Engineer: The target is a glycosyltransferase family 2 protein: MISAVIPAYNEEETIADILERTKKFVDEIIVVDDASSDRTSLIARNLATKVIKNNKNLGQLRSLKRGFTFASGEIIVNLDADGEHNPEDIPKLIKPILENKANLVLGKRETVFIRPSERLIDYLVKLKTGIFYDSGTGFRALRRDLALRLKLEGLCVCGILVLEALKLGARITQIPITTNSSKRNRKILWSHIFQLFYVFKEMIYL

The starting binder is a nanobody: QVQLQESGGGLVQPGGSLRLSCAASGTSISNHVLGWYRQAPGKERELVASIITKRFSLYAESVEGRFTISRDNVKNTLYLQMNSLKPEDTAMYYCRDWYTESWGQGTQVTVSS

Co-folded model of the target and the binder:
């Protein structure tokens, strides 16, 4: 069984399309509604297998971790609800897991601008690991047993998810994906500065 | 206890066809990710085909258009129809259930003139 885990916050404009397209490639869709104030949860209940609503806004990282605990599939795909990702790329992300070549597959963003502060995190990870990962990608596939062991201690996934997975012995590969323009404001850079604390912490134990 | 039993292997000439079967017992496979894998002598085990969902199957590039994976939920059996066989398809073929992490014992396919 394949489970999709989709964290969402105020995505009423895009969530229906993402869920309908995702349904073609997975057996189960779990939406984690991060205390949305719009119609996100109402729309999701018509299209998802499960909708888990947080009591308050916990952020994307905590919502993702929570969603992993509700997934029943032996393979988990996670993607964002904002229309940036193309669910039609799901088969490309699952394939290396089925080939037993990877436990974690990152959707590598090749056609969009990535903030310099996010790239800095990726370069620091490269200095430690020898590999340049797109660690801040929101589109990935992983085995459920790995997903359940991730603590996800940080402000965002960037750097942390990859470093934690490596410490757990995960085999990580990357697959190029295409992305769409997002309607979200992408000017939140200060979280990446504070994220460096968590990245350095994880690198010490690597 | 989960058991997977492959059958249908054998010796066949290039261009021939075989149908492999994987009978499952101890579990229902109807909602599981299932796959066929093969291992040639001296090589690593590789994915041949997988049923991912009710509507979606994935194939290795080397077998696409020649092999067809299918499942019979009534017989609790996974199939691999192999057409236009080539010498490069010679391997031990295994079925896998991803939910139980179970492997079958394998069935040999040999393609030679």
């Amino acid at each position: 069984m394949i489970s999709a885990v989709i964290p969402a916050y105020n995505e009423e404009e895009t969530i229906a399309d993402i869920l309908e397209r995702t349904k073609k490639f997975v057996d189960e869709i779990i939406v984690v509604d991060d205390a949305s104030s719009d119609r996100t949860s109402l729309i999701a209940r018509n299209l998802a297998t499960k909708v888990i609503k947080n009591n308050k806004n916990l952020g994307q990282l905590r919502s993702l971790k929570r969603g992993f605990t509700f997934a029943s599939g032996e393979i988990i795909v996670n993607l964002d609800a904002d229309g940036e990702h193309n669910p039609e790329d799901i088969p490309k992300l699952i394939k290396p897991i089925l080939e037993n070549k990877a436990n974690l597959v990152l959707g590598k963003r090749e056609t969009v601008f990535i903030r310099p502060s996010e790239r800095l995190i990726d370069y620091l990870v490269k200095l430690k690991t020898g590999i340049f990962y797109d660690s801040g990608t929101g589109f990935r596939a992983l085995r459920r047993d790995l997903a359940l062991r991730l603590k996800l201690e940080g402000l965002c996934v960037c750097g942390i998810l990859v470093l934690e997975a490596l410490k757990l012995g995960a085999r990580i590969t990357q697959i190029p994906i295409t992305t769409n323009s997002s309607k979200r404001n992408r000017k939140i850079l200060w979280s990446h500065i504070f994220q460096l604390f968590y990245v350095f912490k994880e690198m010490i134990y690597l | 206890q989960v058991q997977l039993q492959e059958s249908g292997g054998g010796l066949v000439q290039p261009g021939g066809s075989l149908r492999l079967s994987c009978a499952a017992s101890g579990t229902s496979i109807s909602n599981h990710v299932l796959g066929w894998y093969r291992q040639a002598p001296g090589k690593e085990r590789e994915l041949v085909a997988s049923i991912i969902t009710k509507r979606f199957s994935l194939y290795a590039e080397s077998v696409e258009g020649r092999f067809t994976i299918s499942r019979d939920n009534v017989k609790n059996t996974l199939y691999l129809q192999m057409n236009s066989l080539k010498p490069e398809d010679t391997a031990m073929y295994y079925c896998r259930d991803w939910y139980t992490e179970s492997w079958g014992q394998g069935t040999q396919v040999t393609v030679s003139s």

Where do they meet?

Analyst: The target offers its N-terminal Met1 and Ile2, a stretch from Lys23 to Asp27, a loop carrying Glu74, a helix from Pro91 to Glu99, and Arg143 on a strand. Numbering is sequential along each chain, not by an antibody scheme. All structures and binding changes here are computed, not measured.

Engineer: Compare the variant carrying Val33Ile and Ser50Asp with the starting binder. Which binds more tightly?

Analyst: The starting binder, by prediction, so it remains the incumbent. Its CDR1 Val33 rests against target Met1, Ile2 and Glu74, while CDR2 Ser50 grazes Leu98. The variant has no reliable pose. Extra bulk or a charge beside leucine could be responsible.

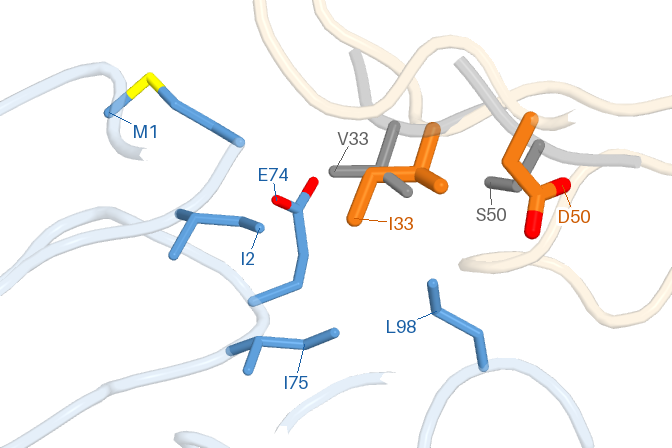
Val33Ile and Ser50Asp near target Met1, Ile2, Glu74 and Leu98, with old side chains gray, new ones orange and target residues blue. Each close-up shows one of several predicted models, with close polar atoms joined by dashes; a bond that most other predictions lack is treated as absent in the text.

Engineer: Say we put Thr53Leu and Leu58Val into CDR2. Gain, loss or no real change?

Analyst: A predicted loss. Thr53 lies against target Val26 and Asp27, and Leu58 against Pro91 and Lys95. Leucine drops a hydroxyl and valine shortens the reach, but the variant's placement is too uncertain to say which matters.

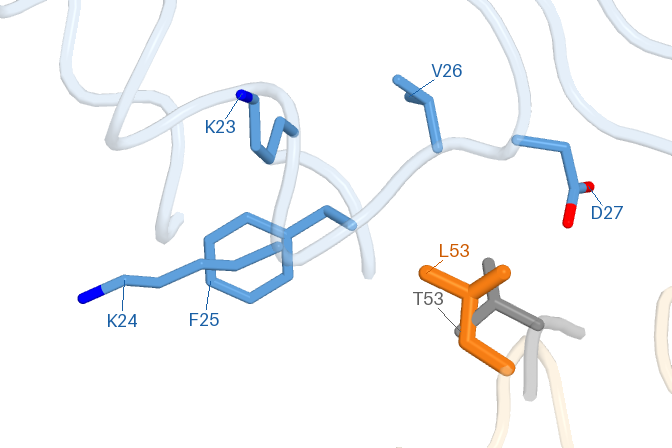
Thr53Leu beside target Phe25, Val26 and Asp27.

Engineer: Does Tyr59Phe leave binding intact?

Analyst: Yes, essentially untouched in the prediction. Either ring at this CDR2 position only brushes target Lys95, so the hydroxyl seems dispensable. The incumbent stays.

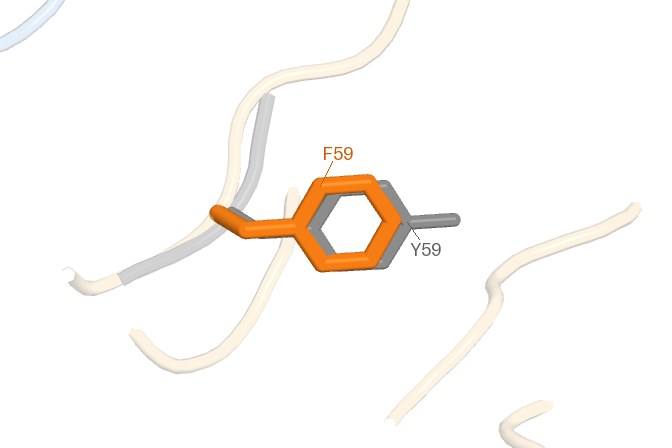
Tyr59Phe, with no target residue close enough to be drawn.

Engineer: Trp98Tyr in CDR3: keep or toss?

Analyst: Either, since predicted binding is about level. Tryptophan covers target Ile97 and Leu98, whereas tyrosine meets Ile75 and hydrogen-bonds to Arg143, apparently an even trade. The incumbent retains tryptophan.

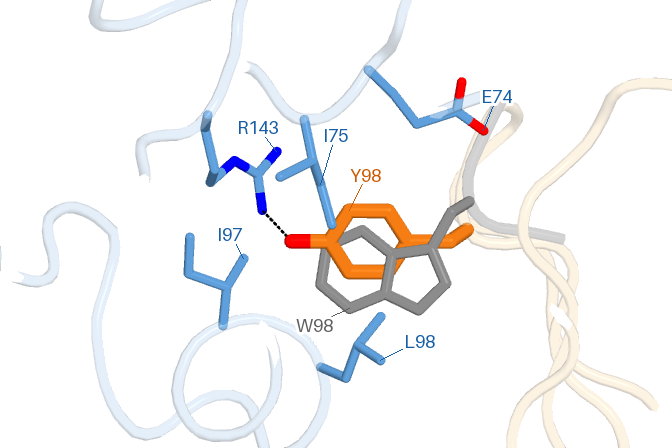
Trp98Tyr among target Ile75, Ile97, Leu98 and Arg143.

Engineer: True or false: Ser50Asp with Phe56Met would boost affinity.

Analyst: False; predicted affinity falls sharply, and no dependable pose emerges. CDR2 gives up the ring lying on target Pro91 and again puts a charge near Leu98. Both variants with Asp50 fare worse, which makes it a suspect, although it never appears alone.

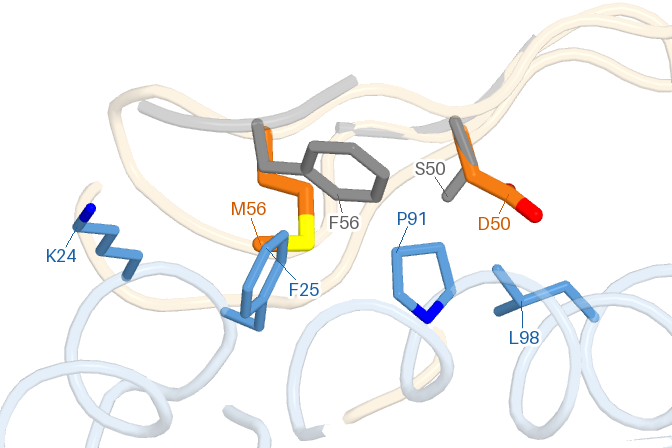
Phe56Met and Ser50Asp laid onto the earlier design's pose, near target Phe25, Pro91 and Leu98.

Engineer: Does the variant with Leu58Gln and Glu101Gln lose affinity?

Analyst: Yes, in the prediction. Glutamine makes the contact with target Pro91 and Lys95 more polar. In CDR3, neutralizing Glu101 removes the charge that pairs with Arg143, though also a possible repulsion from Asp145. With the pose unresolved, I can't separate these effects.

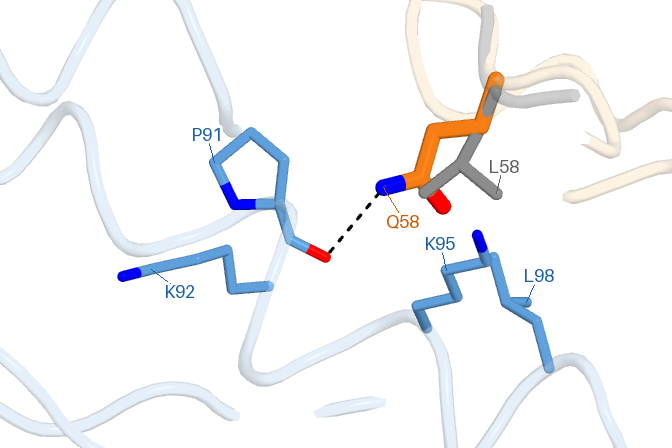
Leu58Gln beside target Pro91, Lys95 and Leu98.

Engineer: Which binds more tightly, the incumbent or a variant with Asn31Thr and Thr53Ile?

Analyst: The incumbent is predicted to. CDR1 Asn31 bonds backbone to backbone with target Met1, which threonine could in principle also do. Isoleucine, like leucine earlier, may be too bulky or greasy beside Val26 and Asp27. That is tentative, given paired edits and no trustworthy pose.

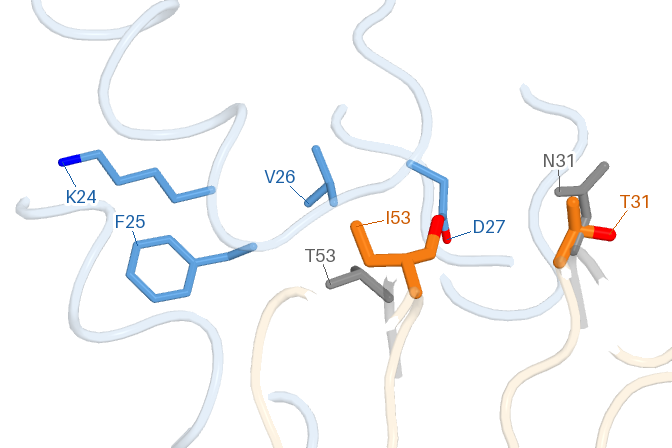
Thr53Ile and Asn31Thr, with target Phe25, Val26 and Asp27.

Engineer: Say we introduce Lys54Leu and Leu58Phe. What happens to binding?

Analyst: A predicted loss, with no settled pose. CDR2 Lys54 barely reaches target Asp27, but its charge may still help, and phenylalanine may fit poorly where leucine meets Pro91 and Lys95.

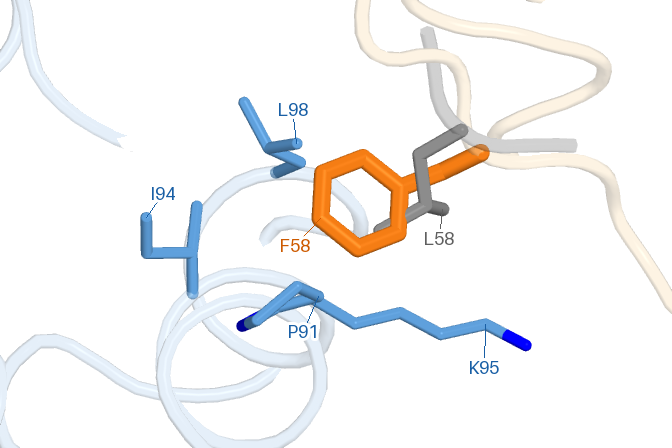
Leu58Phe beside target Pro91, Ile94, Lys95 and Leu98.

Engineer: Does Trp98Tyr together with Tyr99Arg leave binding intact?

Analyst: Yes, and predicted binding improves greatly, making this the incumbent. Tyr98 gives up tryptophan's contact with target Ile97 but touches Leu98 and hydrogen-bonds to its backbone. Arg99 lies against Glu74, as tyrosine did, and adds a salt bridge. Since Trp98Tyr alone is neutral, arginine probably drives the gain, perhaps helped by its new neighbor.

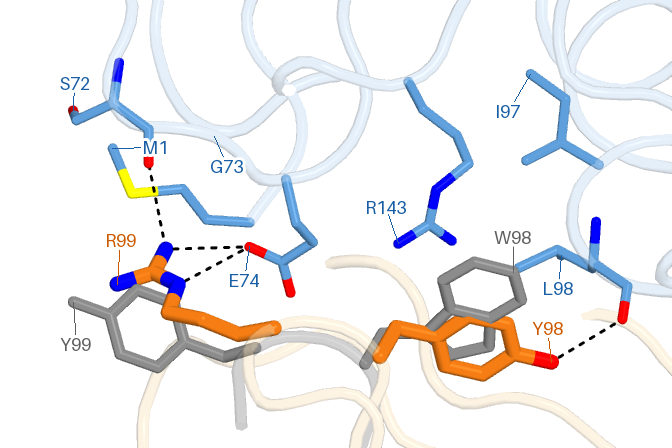
Trp98Tyr and Tyr99Arg near target Glu74, Ile97, Leu98 and Arg143.

Engineer: Leu58Thr: keep or toss?

Analyst: Toss; predicted binding worsens. In this incumbent Leu58 leans on target Lys95, while threonine loses that contact and merely skims Leu98. Leucine's length and nonpolar shape seem to suit lysine's hydrocarbon stem, consistent with the setbacks involving valine, glutamine and phenylalanine.

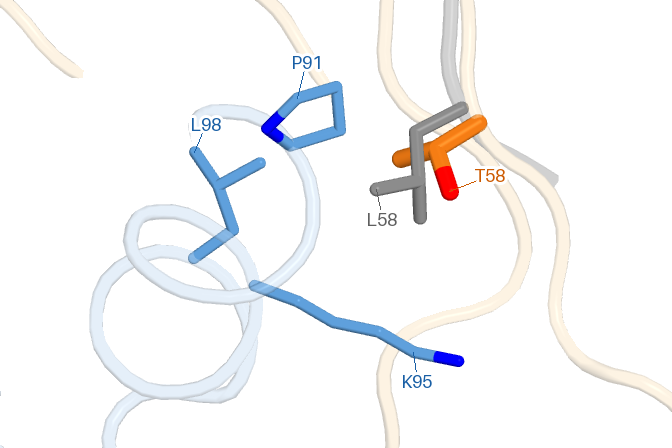
Leu58Thr near target Pro91, Lys95 and Leu98.

Engineer: True or false: Val33Phe with Arg99Asp would raise affinity.

Analyst: False; predicted affinity drops steeply, leaving no credible pose. Aspartate replaces the salt-bridge partner of target Glu74 with a like charge, and phenylalanine may crowd Met1 and Ile2. Either could be enough.

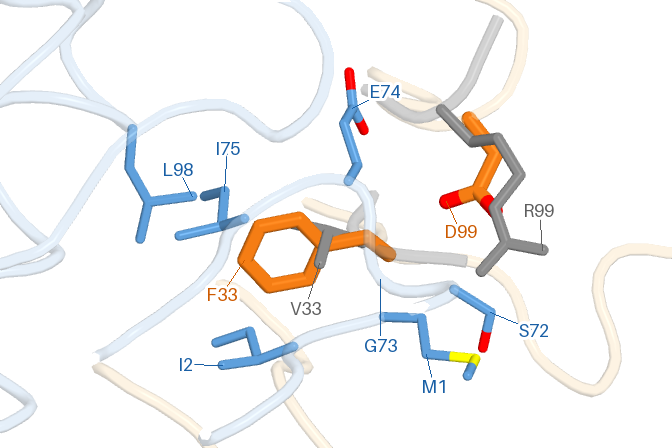
Val33Phe and Arg99Asp near target Met1, Ile2 and Glu74.

Engineer: Does the variant with Phe56Ala and Arg96Ile lose affinity?

Analyst: No, it gains predicted affinity and becomes the incumbent. Phe56 leaves target Pro91, and CDR3 loses a positive charge close to target Arg143. Neither new side chain makes a lasting contact. Elsewhere, framework Tyr37 hydrogen-bonds to the target's Asn100 backbone, Ser50 settles against Leu98, and the Lys54 backbone bonds to Asp27. Less repulsion or less bulk may let the binder reseat, but neither edit is isolated.

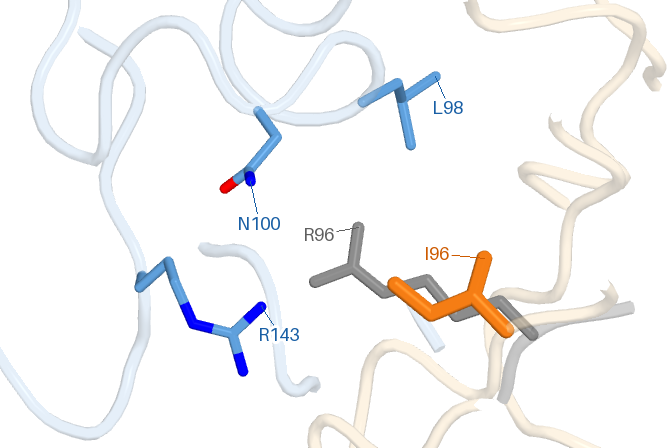
Arg96Ile near target Leu98, Asn100 and Arg143.

Engineer: Compare the Asn31Ile variant with the incumbent. Which binds more tightly?

Analyst: The incumbent, by prediction. The backbone bond to target Met1 survives, and binder Arg99 even adds a hydrogen bond to the Ser72 backbone. The contacts don't explain this loss.

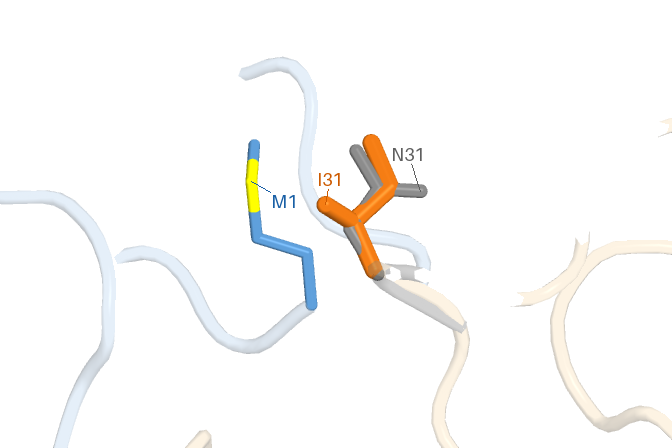
Asn31Ile beside target Met1.

Engineer: Say we make His32Thr and Ile52Val. Gain, loss or no real change?

Analyst: A large predicted loss. In CDR1, Thr32 grazes target Met1 and Glu74 just as histidine does. In CDR2, Val52 keeps isoleucine's contact with Leu98 and adds Ile2. Binder Tyr37 gains packing against Asn100, and Arg55 bonds to the Lys23 backbone. However, Ser50 slips off Leu98 and the Arg99 salt bridge to Glu74 disappears. That broken bridge is a plausible cause, though I can't assign it to either edit.

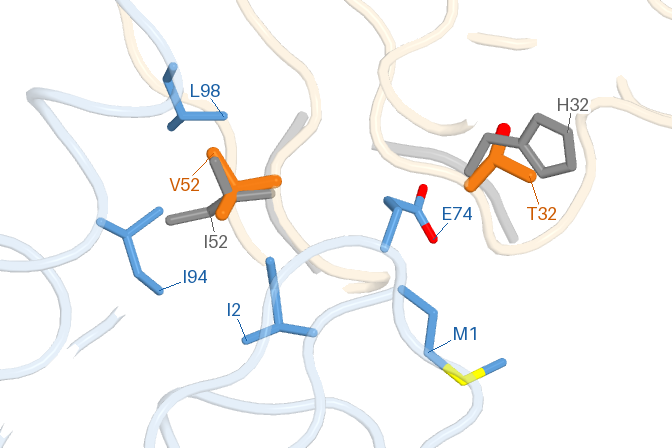
Ile52Val and His32Thr near target Met1, Ile2, Glu74 and Leu98.

Engineer: Does Thr53Ser leave binding intact?

Analyst: Yes, and predicted binding improves, so it becomes the incumbent. Threonine lies against target Val26 and Asp27; serine keeps Val26 and hydrogen-bonds to the Phe25 backbone. Binder Ile52 moves from Leu98 to Ile94 and Ser50 leaves Leu98, while Ala56 meets Phe25 and Leu58 regains Pro91. Shedding a methyl seems to let CDR2 nestle in, which fits the poorer variants carrying leucine or isoleucine here.

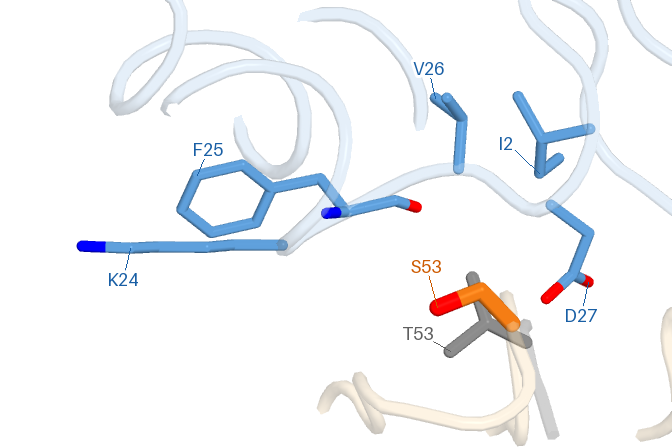
Thr53Ser beside target Phe25, Val26 and Asp27.

Engineer: Which design is best overall?

Analyst: This one, carrying Thr53Ser, Phe56Ala, Arg96Ile, Trp98Tyr and Tyr99Arg. It has a confidently modelled interface and far better predicted binding than the start.

Its sequence is: QVQLQESGGGLVQPGGSLRLSCAASGTSISNHVLGWYRQAPGKERELVASIISKRASLYAESVEGRFTISRDNVKNTLYLQMNSLKPEDTAMYYCIDYRTESWGQGTQVTVSS

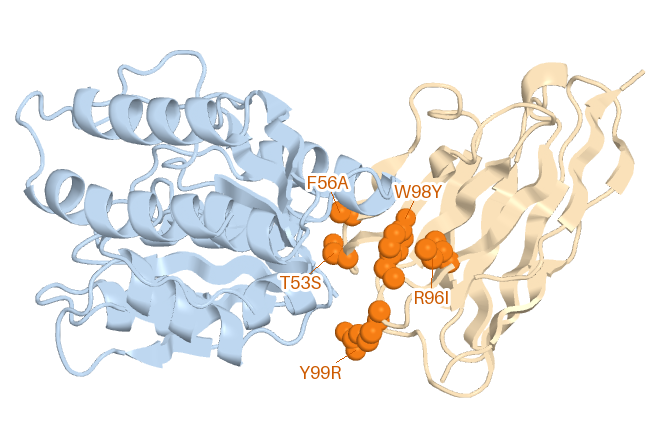
The whole final complex, with the target pale blue, the binder pale orange and side chains that differ from the start as orange spheres.

Engineer: So what does this target want from a binder?

Analyst: The predictions favor complementary charges around a nonpolar patch. Binder Arg99 pairs with target Glu74, and Glu101 with Arg143. Tyr37, Leu47 and Tyr98 cover the helix end at Leu98 and Glu99, with the tyrosines also bonding to target backbone. Leucine suits position 58 against Pro91 and Lys95, and a small hydroxyl side chain suits position 53 beside Phe25. Asn31 and Val33 hold the target's N-terminus. Alanine at 56 and an uncharged residue at 96 are favored as a pair.

The predictions argue against threonine at 58 and isoleucine at 31. Less certainly, because the edits come in pairs, they discourage acids at 50 or 99, larger side chains at 33 or 53, and changing His32 and Ile52 together.